Biochemist: The target is a type II toxin-antitoxin system toxin of the RelE/ParE family, from Pseudomonadota: MYNWYSVRKPIRFVANSLEELQEFPQDARRAAGYQLDRIQRRSEPEGWKPLATIGPGVGELRIRAFSGAFRVIYVARFEEAVYVLHCFQKTTRKTAQPDLKTARSRYRFVVRSRL

The starting design is a 69-residue minibinder: MTIEELMEKYIVEEIQVFPDAENKYLVLLKHEAPPGEAPDYDFFAVTTANGTDEELIAAIEAKVKEIKQ

The predicted pose of the binder on its target:
Amino acid sequence: MYNWYSVRKPIRFVANSLEELQEFPQDARRAAGYQLDRIQRRSEPEGWKPLATIGPGVGELRIRAFSGAFRVIYVARFEEAVYVLHCFQKTTRKTAQPDLKTARSRYRFVVRSRL
Amino acid sequence: MTIEELMEKYIVEEIQVFPDAENKYLVLLKHEAPPGEAPDYDFFAVTTANGTDEELIAAIEAKVKEIKQ
């Protein structure tokens, strides 16, 4: 079966995650956009890993840009939309806990509000 | 100019409404890449006062110009 009638799944930016993405430097922002477009087209993005500790179907895009390493946490297992949960720059001194806490909180909000 | 003509002119791949915000639109802009390289994309939002096509066209054009500066 060809899926050309449904090229892109809708995408929803939870809370202020769109503003977080727009704060990335241009090369990181646009590279993240490319991977999110692939996810909307139901393709596997490049350079991702699962984050099952947040919840089923949660992934982390790993974006390497000139100015550093960036992350986009998303969930794509829901049929109605791809949900972007949190966008941030990873530093060698920055702990993952605040970003994981943010993403987990937004994941729970998505699960609750879809019902 | 129509919404379709705008999308062709700037290579806007998709315009979605925000489900929880009146007159707010999510726009997917494609940036052309050199041959053999992956294209780049930008997501951005625009808001219009009254939801008219003319307002939406103007808002998208303004944002595209800002992005391409």

Where do they meet?

Structural biologist: On the target's strand from Ile11 to Phe13, nearby Arg8, and a helical surface that includes Leu18, Gln22, Arg29, Arg30, Gly33, Tyr34 and Asp37. The binder covers this with three strands and their loops. All structures and binding effects here are computed predictions, not measurements.

Biochemist: Take the starting design as the reference. Is H31F an upgrade or a downgrade?

Structural biologist: A large predicted downgrade. The binder's loop residue His31 rests against the target's Arg30 and hydrogen-bonds to it. Phenylalanine cannot make that bond, but the mutant has no reliable placement on the target, so the cause is uncertain.

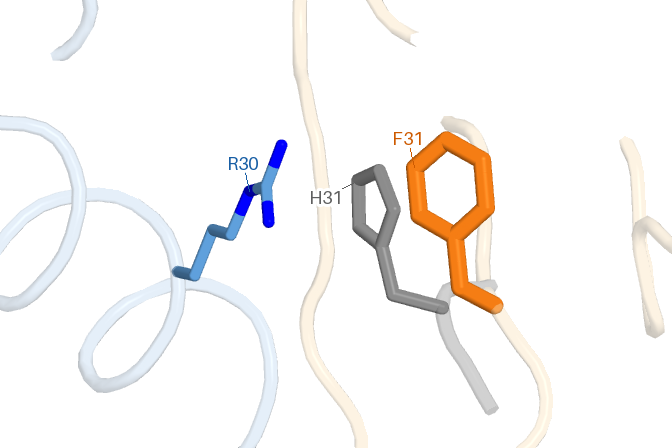
H31F overlaid on the reference pose near Arg30, with the old side chain gray, the new one orange and target residues blue. In every panel, a dashed line is a polar contact in that particular model; the text goes by what most predictions agree on, which may be fewer bonds.

Biochemist: Would P19F disrupt binding?

Structural biologist: Yes, severely, in the prediction. The binder's Pro19 only grazes the target's Arg12, and no dependable complex emerges with phenylalanine. Proline restricts the backbone, so it may be shaping this loop.

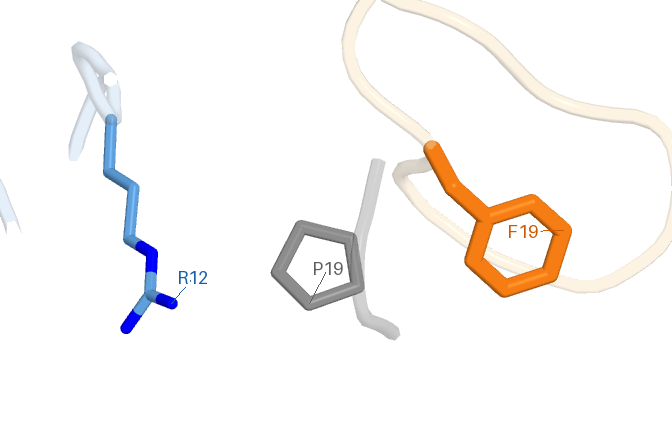
P19F overlaid on the reference pose near the target's Arg12.

Biochemist: Should I order H31F with F43Y? Does it bind better or worse?

Structural biologist: Far worse, as modelled. The binder's Phe43, on the third strand, nestles among the target's Ile11, Phe13, Gly33 and Leu36. Tyrosine adds a hydroxyl there, but this mutant cannot be placed confidently. H31F alone does the same, so we learn little about tyrosine.

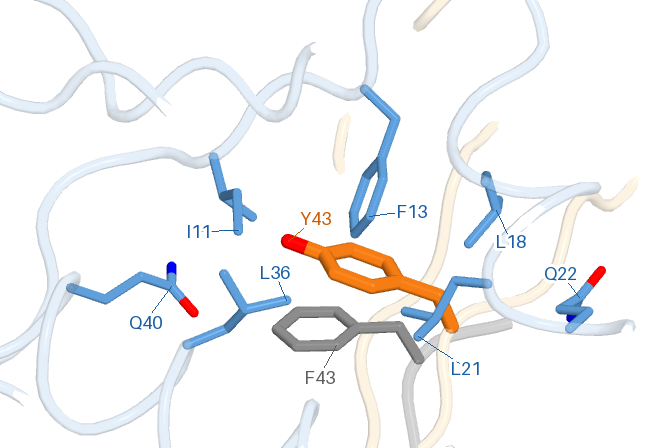
F43Y overlaid on the reference pose among the target's Ile11, Phe13, Leu36 and Gln40.

Biochemist: Is Y41R a step up or down?

Structural biologist: A long step down in predicted binding. The binder's Tyr41, also on the third strand, lies over the target's Gly33, Tyr34 and Asp37, hydrogen-bonding to the aspartate. Arginine leaves the pose unresolved, perhaps because its charge suits a site flanked by target arginines poorly.

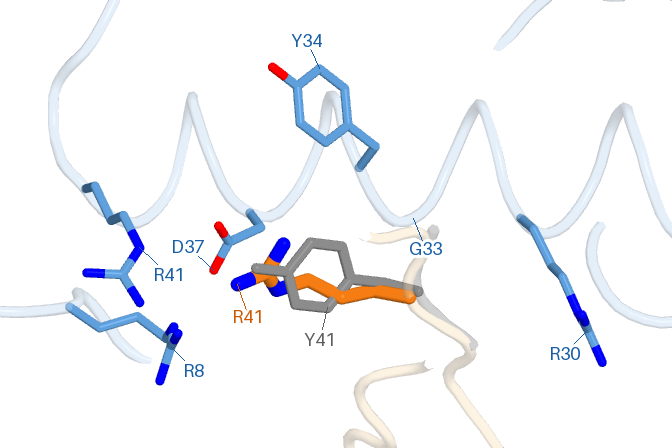
Y41R beside the target's Arg30, Gly33, Tyr34 and Asp37.

Biochemist: Does L28Y interfere with binding?

Structural biologist: Yes, the predicted damage is large. The binder's Leu28, on the second strand, leans on the target's Arg8. With tyrosine no convincing arrangement appears; a long, rigid ring may not fit there.

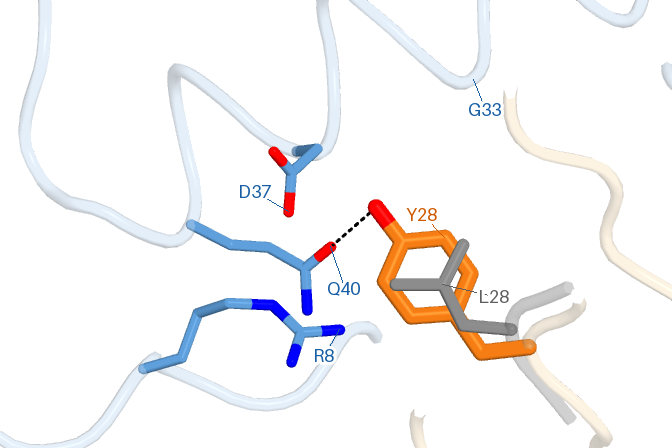
L28Y near the target's Arg8, Asp37 and Gln40.

Biochemist: Would F18Y, A38L, Y41N and F43T together bind better or worse?

Structural biologist: Much worse, by prediction, with no trustworthy pose. In the reference, the binder's Phe18 brushes the target's Leu18, and its Ala38 touches the target's Tyr34. Replacing the rings at binder positions 41 and 43 with small polar groups probably sacrifices buried surface, though no substitution can be singled out.

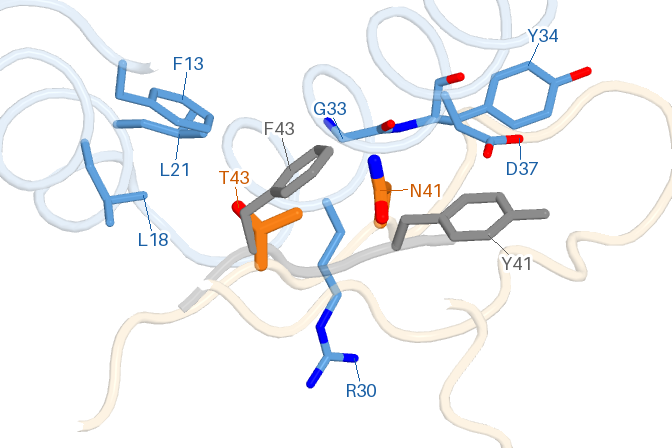
F43T and Y41N overlaid on the reference pose near the target's Phe13, Gly33, Tyr34 and Asp37.

Biochemist: Is the combination of E13D, L28H, A38E and Y41F an upgrade?

Structural biologist: A predicted downgrade. The binder's shorter Asp13 keeps the salt bridge to the target's Arg8 but loses the one to Arg41, and its His28 only skims the surface. Its Phe41 gives up the hydrogen bond to the target's Asp37 and the contact with Tyr34. Binder Glu38 gains a hydrogen bond to that tyrosine, but binder Pro39 slips off it, and Glu14 lets go of the target's Gln40. The losses seem to outweigh the gain.

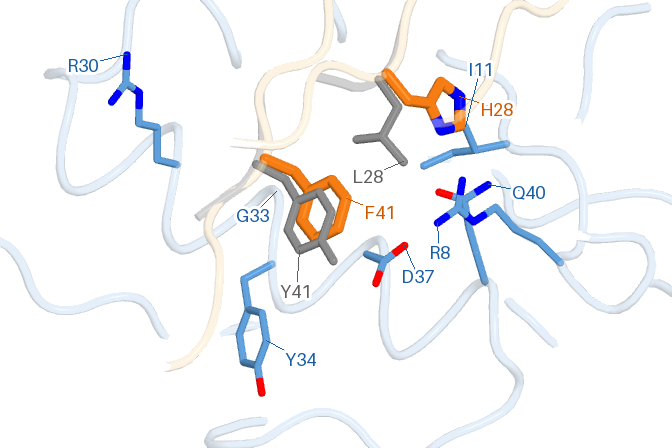
Y41F and L28H near the target's Arg8, Gly33, Tyr34 and Asp37.

Biochemist: Would E14S with Y41M disrupt binding?

Structural biologist: No, predicted binding improves, and this becomes the reference. The binder's Met41 still covers the target's Gly33, Tyr34 and Asp37, trading the hydrogen bond to Asp37 for a backbone-to-backbone one with Arg30. On the first strand, binder Ser14 drops the bond to the target's Gln40 and hardly reaches Arg8. Binder Glu13 now hydrogen-bonds to Arg8 through backbone, while Leu28 shifts onto the target's Asp37. Flexible methionine may let the strand seat better, but serine could contribute too.

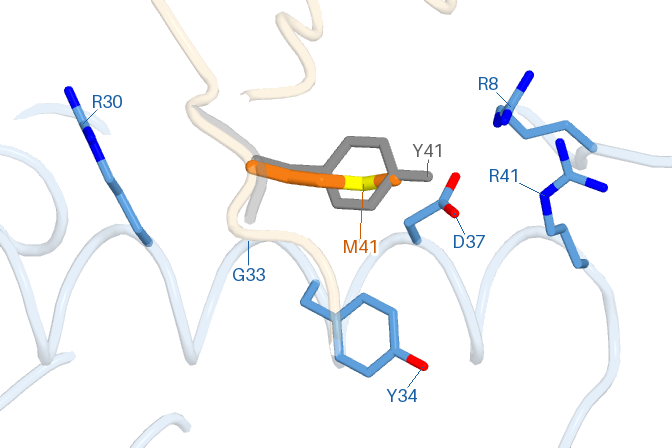
Y41M against the target's Arg30, Gly33, Tyr34 and Asp37.

Biochemist: Is A38K worth ordering on top of that?

Structural biologist: It is predicted to bind better, so it becomes the reference. Like alanine, the binder's Lys38 touches the target's Tyr34, but it also reaches Glu46 for a salt bridge. A long hydrocarbon stem with a positive tip suits a ring with an acid beyond it, which likely explains the gain. Binder Glu13 and Leu28 also settle against the target's Arg8, although Glu13 loses its bridge to the target's Arg41.

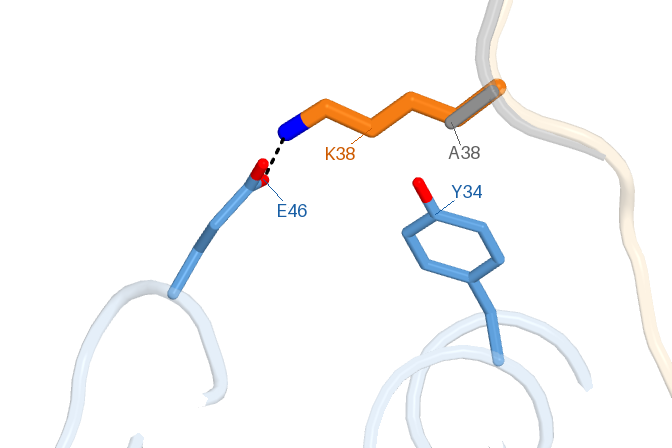
A38K beside the target's Tyr34 and Glu46.

Biochemist: Upgrade or downgrade for Q16N, H31N, K38G and M41Y together?

Structural biologist: A steep predicted downgrade, with no credible complex. The binder's Gln16 hydrogen-bonds to the backbone of the target's Ile11, and asparagine may fall short. Binder position 31 shrinks, Gly38 cannot form a salt bridge, and the ring returns at 41. Any of these could matter.

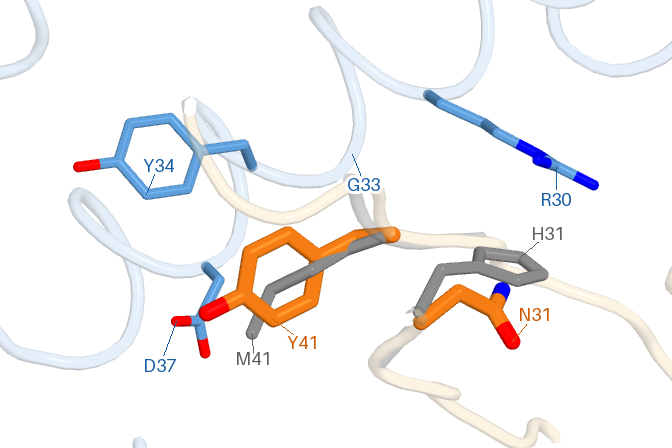
M41Y and H31N overlaid on the reference pose near the target's Arg30, Gly33, Tyr34 and Asp37.

Biochemist: Would I11L with M41P disturb binding?

Structural biologist: Yes, heavily, according to the prediction, and the binder finds no definite position. Its own Ile11 sits in a loop without lasting target contact, so I suspect Pro41. Proline lacks an amide hydrogen and distorts strands, a poor match where the backbone bonds to the target's Arg30.

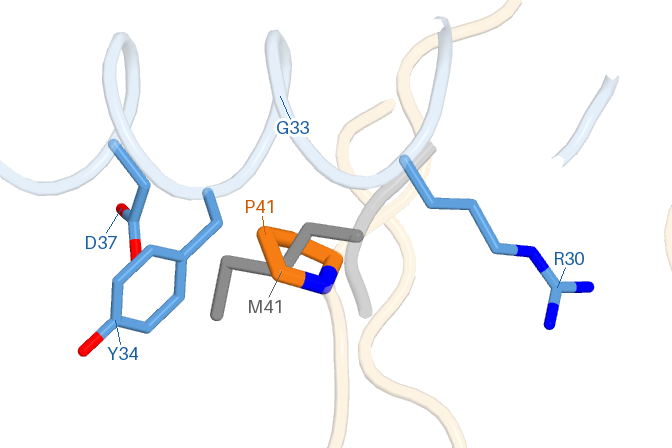
M41P near the target's Arg30, Gly33, Tyr34 and Asp37.

Biochemist: What about ordering I11L, V17P, H31F and F43Y together?

Structural biologist: Predicted binding improves, making this the reference. The binder's Tyr43 keeps phenylalanine's packing and its backbone hydrogen bond to the target's Gln22, and adds hydrogen bonds to Gln40 and the backbone of Asp37. A hydroxyl plausibly suits this pocket's polar rim. Binder Phe31 lies against the target's Arg30 without a hydrogen bond, and binder Leu11 and Pro17 make no persistent contact.

H31F with F43Y fares very badly in the starting design, so their effect apparently depends on the surrounding sequence. The contacts don't reveal which other substitution makes the difference.

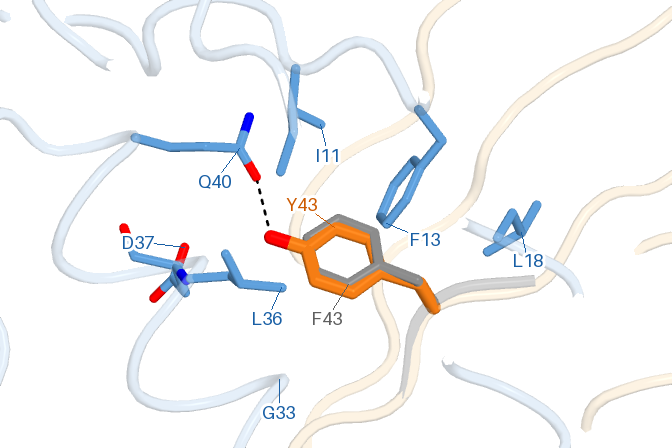
F43Y among the target's Ile11, Phe13, Leu36, Asp37 and Gln40.

Biochemist: Is L26A an upgrade or a downgrade?

Structural biologist: A downgrade, as computed. The binder's Leu26, on the second strand, spans the target's Phe13 and Leu18, while alanine reaches only Phe13. Binder Tyr43 also loses its contact with the target's Gly33 and its bond to the Asp37 backbone. Binder Phe18 moves onto the target's Leu18, and Lys24 pairs with the target's Glu19, but these apparently cannot replace leucine's hydrophobic bulk.

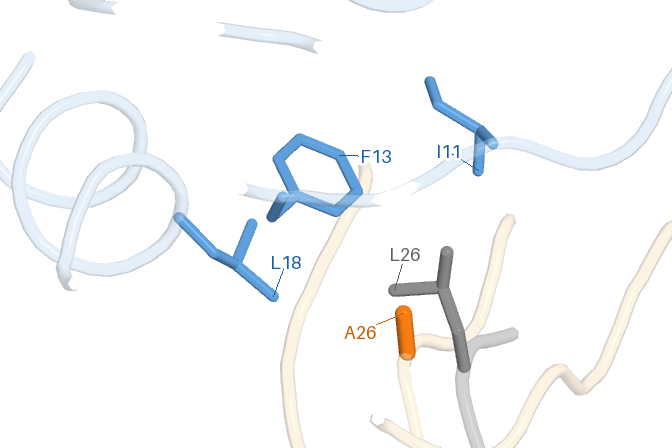
L26A near the target's Ile11, Phe13 and Leu18.

Biochemist: Would F31S, K38R, D40P and D42G together disrupt binding?

Structural biologist: Yes, the prediction is far poorer and offers no firm pose. The binder's Phe31, Asp40 and Asp42 all surround the target's Arg30, and Asp42 forms salt bridges with it and Arg29. Dismantling that cluster seems likelier to hurt than K38R, which keeps its charge, but the effects aren't separated.

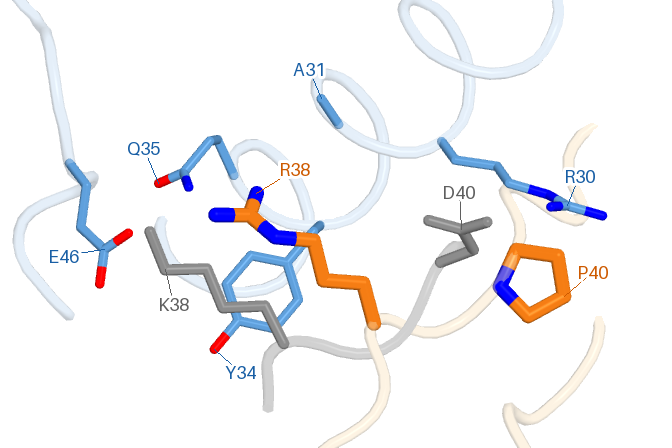
K38R and D40P near the target's Arg30, Tyr34 and Glu46.

Biochemist: If I order F18L with F31H, should I expect better or worse binding?

Structural biologist: Worse; predicted binding drops. The binder's His31 regains the hydrogen bond to the target's Arg30, but its Leu18 no longer reaches the target. Packing also loosens between binder Gln16 and target Ile11, binder Leu26 and target Leu18, and binder Asp42 and target Arg29. The restored bond isn't enough, though either substitution could be responsible.

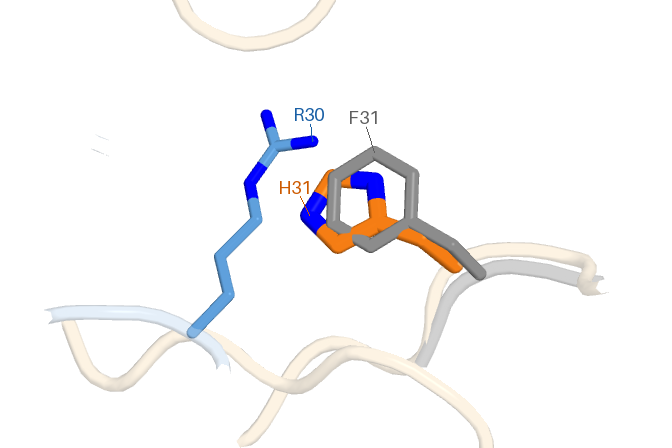
F31H beside the target's Arg30.

Biochemist: Is K38P with M41Y a step up or down?

Structural biologist: Far down, in the prediction. The binder's Pro38 still touches the target's Tyr34 but has no salt bridge to Glu46. Binder Tyr41 recovers the hydrogen bond to the target's Asp37 and loses the backbone bond with Arg30. This undoes interactions that accompany the earlier gains, which probably explains the fall.

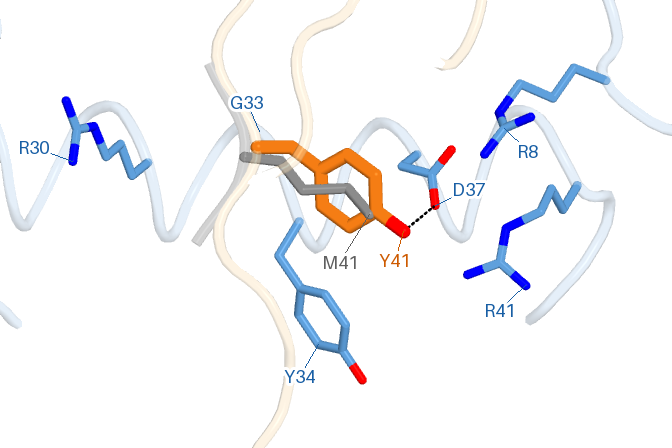
M41Y against the target's Arg30, Gly33, Tyr34 and Asp37.

Biochemist: Would D42Y disrupt binding?

Structural biologist: Yes, predicted binding falls sharply. The binder's Tyr42 still rests on the target's Arg29 but loses contact with Arg30, and the salt bridges disappear. Binder Gln16 also stops packing against the target's Ile11. A neutral ring seems a poor replacement for a carboxylate between adjacent arginines.

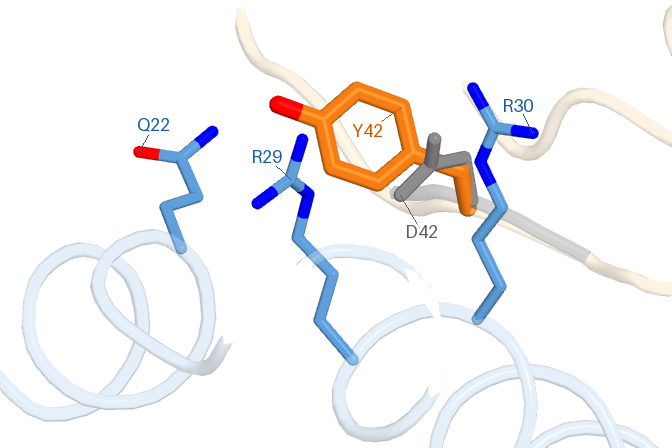
D42Y near the target's Gln22, Arg29 and Arg30.

Biochemist: Which design comes out best overall?

Structural biologist: The one carrying I11L, E14S, V17P, H31F, A38K, Y41M and F43Y: MTIEELMEKYLVESIQPFPDAENKYLVLLKFEAPPGEKPDMDYFAVTTANGTDEELIAAIEAKVKEIKQ

It is predicted to bind far better than the starting design, with a confidently modelled interface.

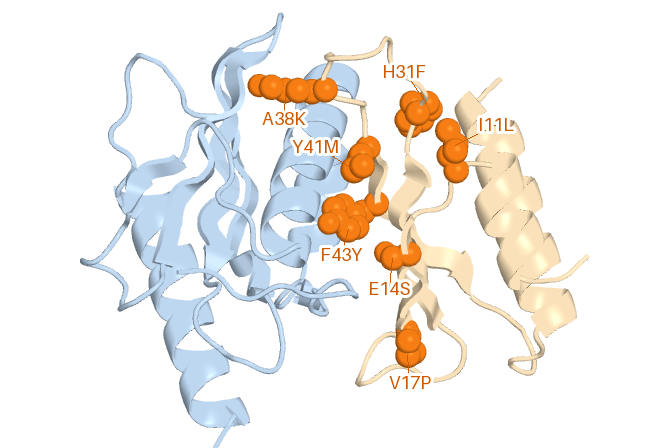
The final complex, with the target pale blue, the binder pale orange and side chains that differ from the start as orange spheres.

Biochemist: So what does this target want from a binder?

Structural biologist: The predictions favor a third strand with methionine at 41 over the target's Gly33 and Tyr34, aspartate at 42 between its Arg29 and Arg30, and an aromatic ring at 43 against its Ile11, Phe13 and Leu36. In the best design that ring is tyrosine, which also bonds to the target's Gln40.

Around that core, they favor binder Lys38 reaching target Glu46, Leu26 covering target Phe13 and Leu18, Glu13 pairing with target Arg8, and Gln16 bonding to the target's strand. Phenylalanine at binder position 31 suits the target's Arg30 in the final sequence, but not in the starting one.

They argue against removing the binder's charge at 42, shrinking Leu26, replacing Pro19 with phenylalanine, or putting tyrosine at 28 or arginine at 41. Proline at 38 or 41 and a small polar residue at 43 also look unfavorable, though those appear only alongside other substitutions.